Student: An arginine sits at the edge of a cysteine-containing loop in our target, a recombinase, where a designed nanobody is modelled to dock.

The target sequence is MKRSPLKSRRDKPRRKAPERVQHNRTKPKAGAPPTARERQHIAEVGAMPCLVCGRPSTVHHVTASRHGGRITRTHKRVVPLCPVHHQIQHGPRESVEALNHGGFFDEYGIDLLAVADRLWAAFEARG

The starting nanobody is QVQLQESGGGLVQAGGSLRLSCTASGRTDSINLMGWFRQAPGKEREFVATVTWIKGSTDYADSVKGRFTISRDNAKNTVYLQMNSLKPEDTAVYYCAAIDVGDFDPDGPLDYWGQGTQVTVSS

This is the structural model for those sequences.
Amino acid sequence: MKRSPLKSRRDKPRRKAPERVQHNRTKPKAGAPPTARERQHIAEVGAMPCLVCGRPSTVHHVTASRHGGRITRTHKRVVPLCPVHHQIQHGPRESVEALNHGGFFDEYGIDLLAVADRLWAAFEARG
Amino acid sequence: QVQLQESGGGLVQAGGSLRLSCTASGRTDSINLMGWFRQAPGKEREFVATVTWIKGSTDYADSVKGRFTISRDNAKNTVYLQMNSLKPEDTAVYYCAAIDVGDFDPDGPLDYWGQGTQVTVSS
């Protein structure tokens, strides 16, 4: 028995249409806001030269290992990368977003997770 | 720990040339890039040029492209900045910087900076 419904109703989509479509475009969920110490760390990292090319940096939150394992996003695991080496729209062949963390390591020899952890450890040691 | 020593600055007339050198000493075997930054009085430090150690890739600020050339001598742990067609706007203190991502010193920084060398370009 068929009604002349919109296609979406026929899909009975109680688990249908992934809601990610509308929400993923804006990325509204960044996780918890940074603490005061984490904001200071992010500011200091953002002032460092890009690890690849030395240009002025943005701050990249590291969410994977070079081996592909997923890492929880935290405001402590940040590294300095210029827009070309950070973001796919600026570096479609050069950026970590384009290469993933394993490809980034293969291309530049930089283990971003290891760097992020060392930067946080050095920051903690100072205060 | 890495120490950086710049040399080659000075006074030169517009249109002239200078060659800066920066030599790294200490634990230098894990440096992944070196480069040059500059700071004019009352301005923020700005990127000039870099060269990566593994691939030898170079990058330049738009304001110096075609006039400045960065190069390296891996045997001497030295980078050079050949500055041609100098303009009064190039007047600044030039700083050498190095990034060491392979250093296993948990208390040490990843970025190292020289003391700076003055470049003055007269009209």

How do they meet?

Tutor: All structures and binding effects here are predictions, not experimental findings. Numbering runs sequentially along each chain, without an antibody scheme. That arginine, target R55, forms a salt bridge with binder D59. Binder L33, F37, F47 and I99 cover the target loop around it, from P49 to P56, while binder N32 and T50 hydrogen-bond to the loop's backbone. Each candidate is built on the best design so far, the reference.

Student: Does the candidate with T50D and T52S gain or lose affinity?

Tutor: It loses predicted affinity. Binder T50 rests against target C53 and hydrogen-bonds to its backbone, while binder T52 only grazes target V52. The candidate has no reliable pose. Aspartate may fit poorly where threonine offers a hydroxyl and a methyl, but either replacement could be responsible.

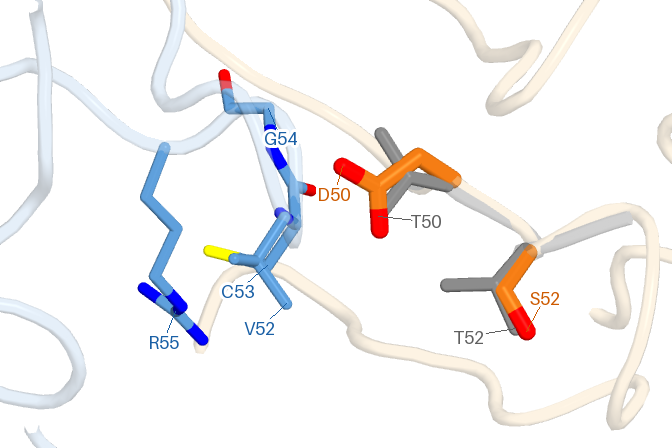
T50D and T52S overlaid on the earlier pose, with old side chains gray, new ones orange and target V52 through R55 blue. Throughout, dashed lines are the polar contacts of just the one model drawn; the text counts only contacts that most of the models share.

Student: Tighter or looser after L33V and I99P?

Tutor: Looser, by prediction. Binder L33 lies against target V52 and C53, and binder I99 against target P49. The new placement is uncertain, but shortening both side chains plausibly thins the nonpolar cover over this loop.

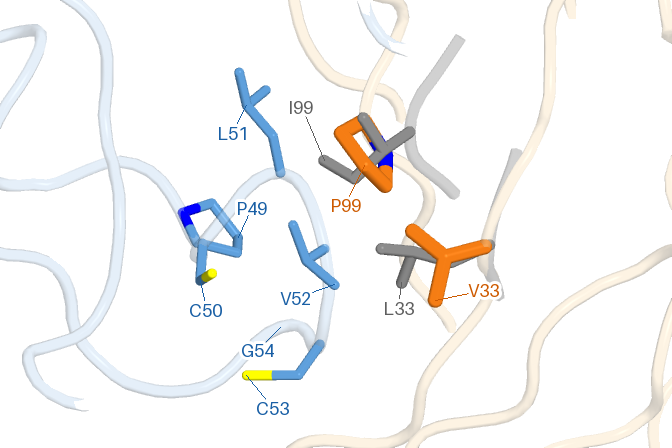
L33V and I99P overlaid on the earlier pose, beside target P49 through G54.

Student: Will T52L with G102R let the binder engage more strongly?

Tutor: No, less strongly in the model. Binder T52 and G102 only brush target V52 and R118, respectively, and the candidate cannot be placed confidently. Such faint contacts do not explain the loss.

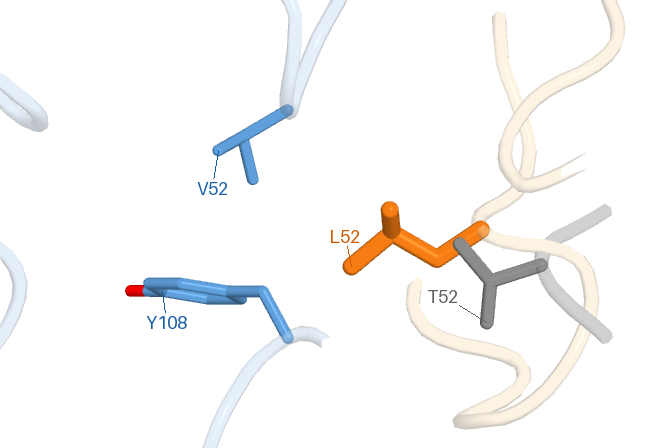
T52L with target V52 and Y108.

Student: What's the verdict on D103N with L110F?

Tutor: Unfavorable: weaker predicted binding. In the third binding loop, CDR3, binder D103 skims target R118 and binder L110 leans on target L119. A rigid ring may fit this helix less well than leucine, though there is no dependable new pose to check.

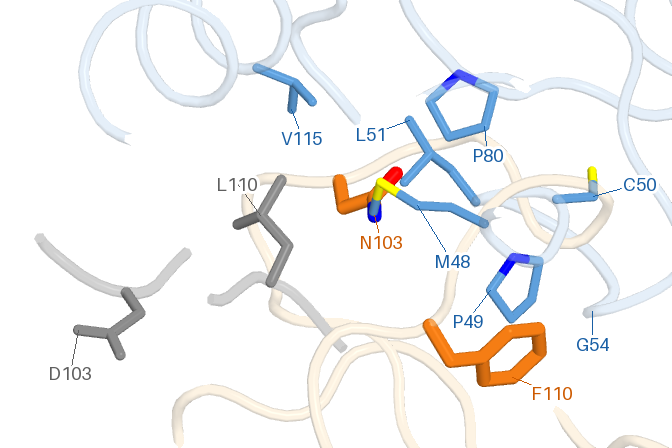
D103N and L110F overlaid on the earlier pose, with target residues including M48, L51 and V115.

Student: Is the D59R candidate a stronger binder or a weaker one?

Tutor: A weaker one, as computed. Binder D59 both lies against target R55 and pairs with its charge. The new geometry is unresolved, but arginine would presumably turn that attraction into repulsion.

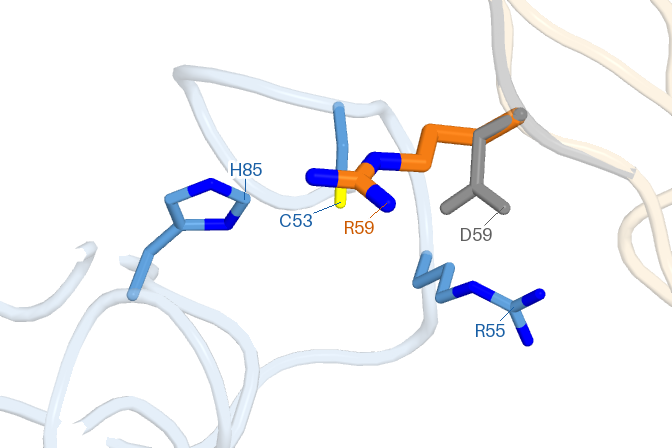
D59R overlaid on the earlier pose, with target C53, R55 and H85.

Student: T50R with D105L: keep or toss?

Tutor: Toss; predicted binding worsens, and no clear pose emerges. Binder D105 hardly reaches target R118, so I suspect the loss of binder T50's compact fit and hydrogen bond at target C53, though the pair leaves that unproven.

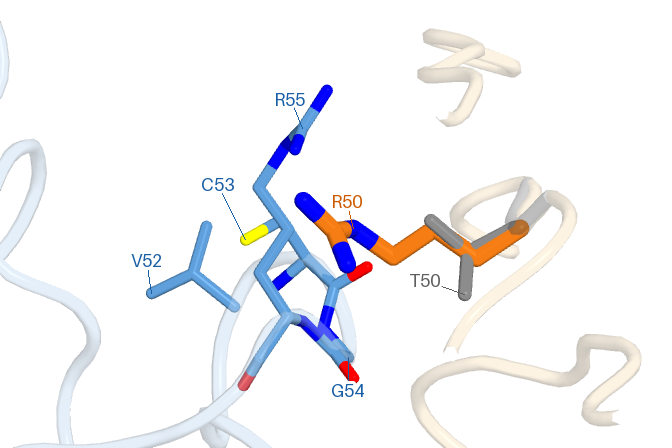
T50R overlaid on the earlier pose, beside target V52 through R55.

Student: Does D111V gain or lose affinity?

Tutor: It gains a great deal of predicted affinity and becomes the reference. Binder D111 scarcely meets target M48 and P49, whereas valine settles onto that proline. Binder I99 and L110 also pick up target L51, and binder D100's backbone hydrogen-bonds to target R118, although binder W113 lets go of target P49. Removing a charge beside a nonpolar patch probably lets CDR3 seat more closely.

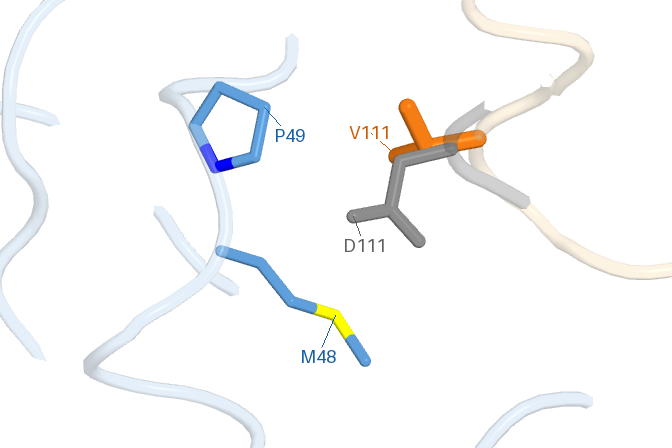
D111V with target M48 and P49.

Student: Tighter or looser with T52Y and I99V?

Tutor: Much looser, the model says. Binder Y52 finds no lasting contact where threonine grazed target V52. Binder V99, one carbon smaller than isoleucine, now only brushes target P49 and L51. That lost packing may matter, but so may the tyrosine's bulk.

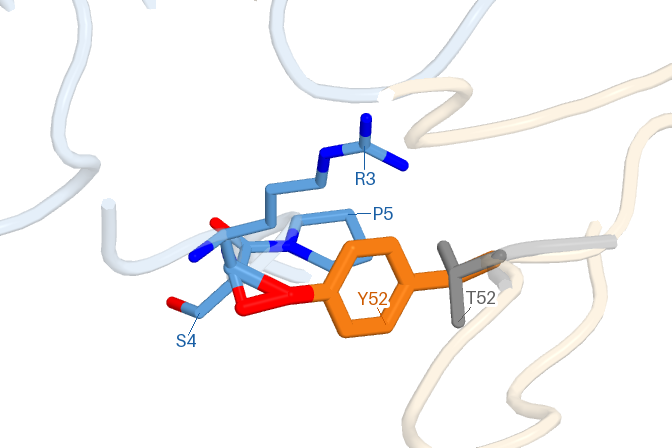
T52Y with the old binder overlaid on the new pose, alongside target R3, S4 and P5.

Student: Will D103Y with L110T strengthen engagement?

Tutor: No, it is expected to be far weaker. Binder D103 merely skims target A114, but binder L110 nestles among target L51, V115 and L119. The candidate's pose is uncertain; smaller, polar threonine probably serves that hydrophobic cluster poorly.

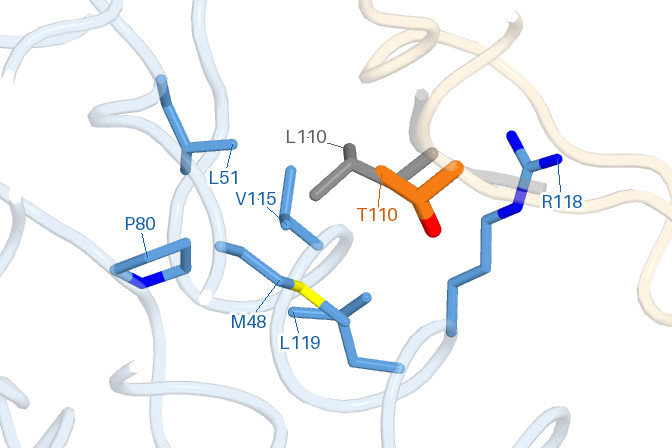
L110T with target residues including L51, V115 and L119.

Student: And the verdict on L110G alone?

Tutor: Very unfavorable: much weaker predicted binding. Glycine keeps none of leucine's packing. The loop's other contacts shift too: binder D100 and G108 lose backbone hydrogen bonds to target R118, while binder D103 gains one, plus a salt bridge. These apparently cannot make up for the missing leucine.

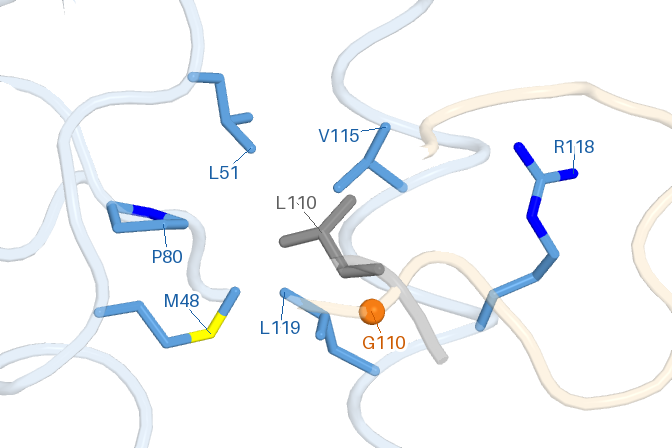
L110G with target residues including L51, V115 and R118.

Student: Does L110D make a stronger binder or a weaker one?

Tutor: A far weaker one in the prediction, with no trustworthy pose. Putting a carboxylate in leucine's place among target L51, V115 and L119 would likely sacrifice packing and strip water from a charge, even with target R118 nearby.

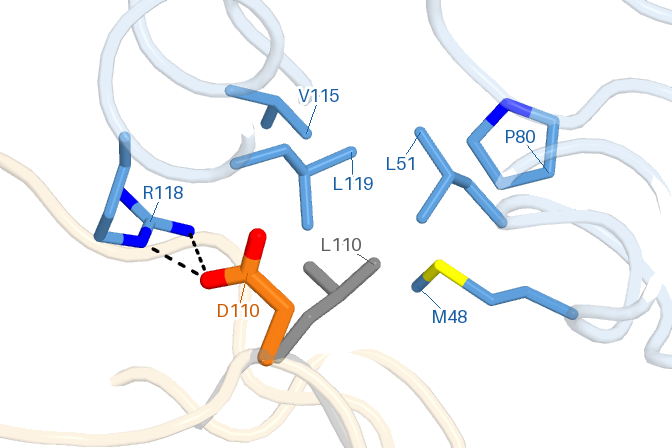
L110D with target residues including L51, R118 and L119.

Student: Keep or toss I54R with G108E?

Tutor: Keep; predicted binding improves, making this the reference. Binder I54 has no stable partner, but arginine reaches target Y108 and G109 and hydrogen-bonds to the backbone of target D106. Exposed carbonyls at a helix end generally suit arginine. Binder E108 loses glycine's backbone bond to target R118, while binder D103 gains one, and binder F104 and P106 meet target A114 and A121. Neither replacement can take sole credit.

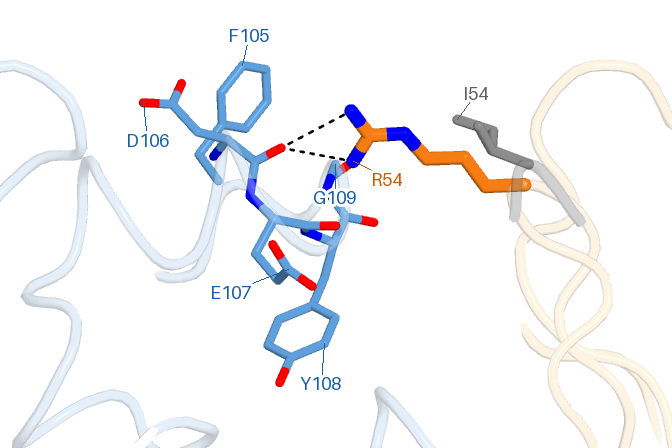
I54R with target F105 through G109.

Student: Do T52N and G56S together gain or lose affinity?

Tutor: They gain modelled affinity, and both join the reference. Where threonine only grazed target V52, binder N52 hydrogen-bonds to its backbone, perhaps because the amide reaches farther. Binder K55 also settles against target Y108. Binder position 56 has no persistent contact before or after, though serine could contribute through loop shape.

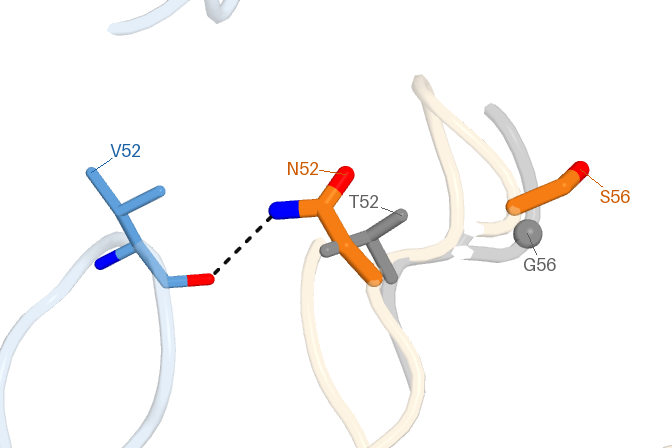
T52N and G56S with target V52.

Student: Tighter or looser after T50A and R54Y?

Tutor: Looser, as predicted. Binder A50 loses threonine's hydrogen bond and most of its contact with target C53. Binder Y54 still lies along target Y108 and G109, but lacks arginine's bonds to the backbone of target D106 and E107. Either loss of hydrogen bonding could account for it.

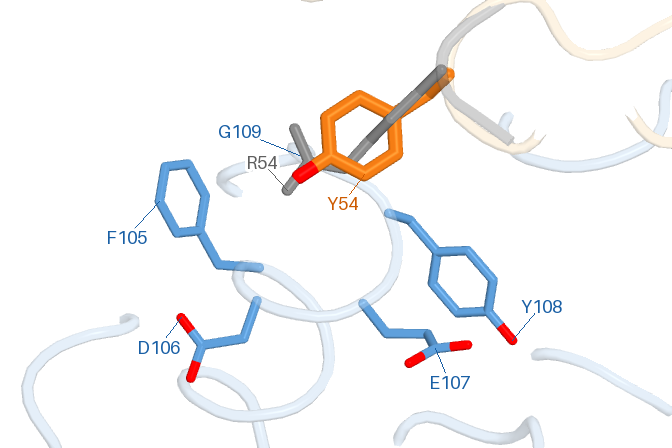
R54Y with target F105 through G109.

Student: Will L110Y engage the target more strongly?

Tutor: No, far less strongly in the model. Tyrosine gives up leucine's contacts with target L51, V115, R118 and L119 and lies on target P49, which binder V111 no longer covers. The ring seems too large or rigid for leucine's niche.

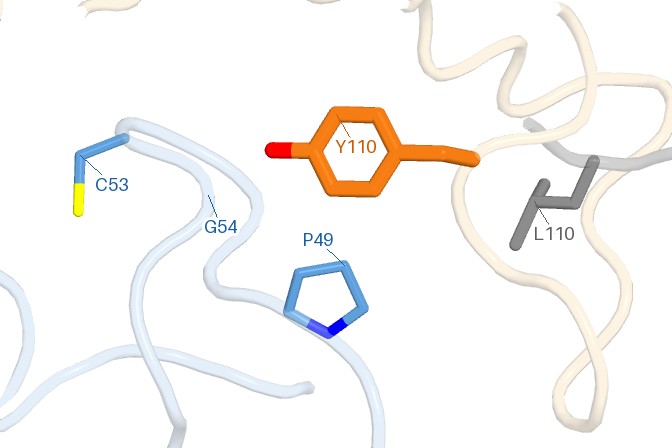
L110Y with the old binder overlaid on the new pose, beside target P49, C53 and G54.

Student: P106R: keep or toss?

Tutor: Either; predicted binding is about the same, so the reference stays. Binder P106 rests on target A121 and A122, while arginine reaches target A125. Binder F104 shifts from target A114 to R118, and binder D103 and P109 lose their backbone bonds to that arginine. Gains and losses appear to cancel.

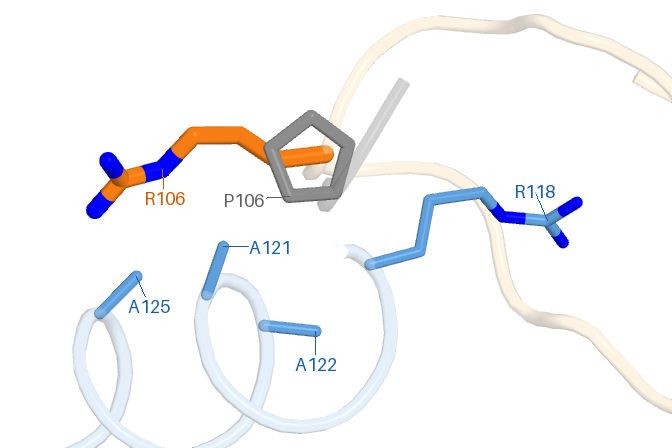
P106R with target R118, A121, A122 and A125.

Student: Which design comes out best overall?

Tutor: The one carrying T52N, I54R, G56S, G108E and D111V. It has a confidently modelled interface and is predicted to bind far better than the start.

Its sequence is QVQLQESGGGLVQAGGSLRLSCTASGRTDSINLMGWFRQAPGKEREFVATVNWRKSSTDYADSVKGRFTISRDNAKNTVYLQMNSLKPEDTAVYYCAAIDVGDFDPDEPLVYWGQGTQVTVSS

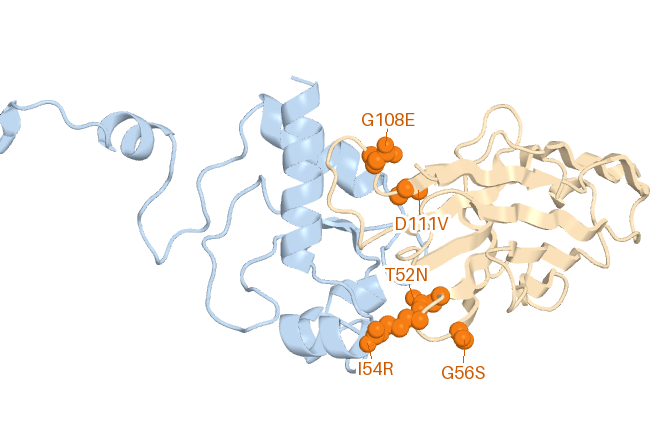
The final complex, with the target pale blue, the binder pale orange and side chains that differ from the start as orange spheres.

Student: So what does this target want from a binder?

Tutor: The predictions chiefly favor well-sized aliphatic side chains: valine at binder 111 against target P49, and leucine at binder 110 among target L51, V115 and L119. They also favor an acid at binder 59 facing target R55.

Paired replacements give more tentative support for keeping binder L33 and I99 over the target loop, and for hydrogen bonds to the target's backbone from binder T50, N52 and R54. The predictions argue against a positive charge at binder 59, aspartate at binder 111, and anything tiny, acidic or aromatic in place of binder L110.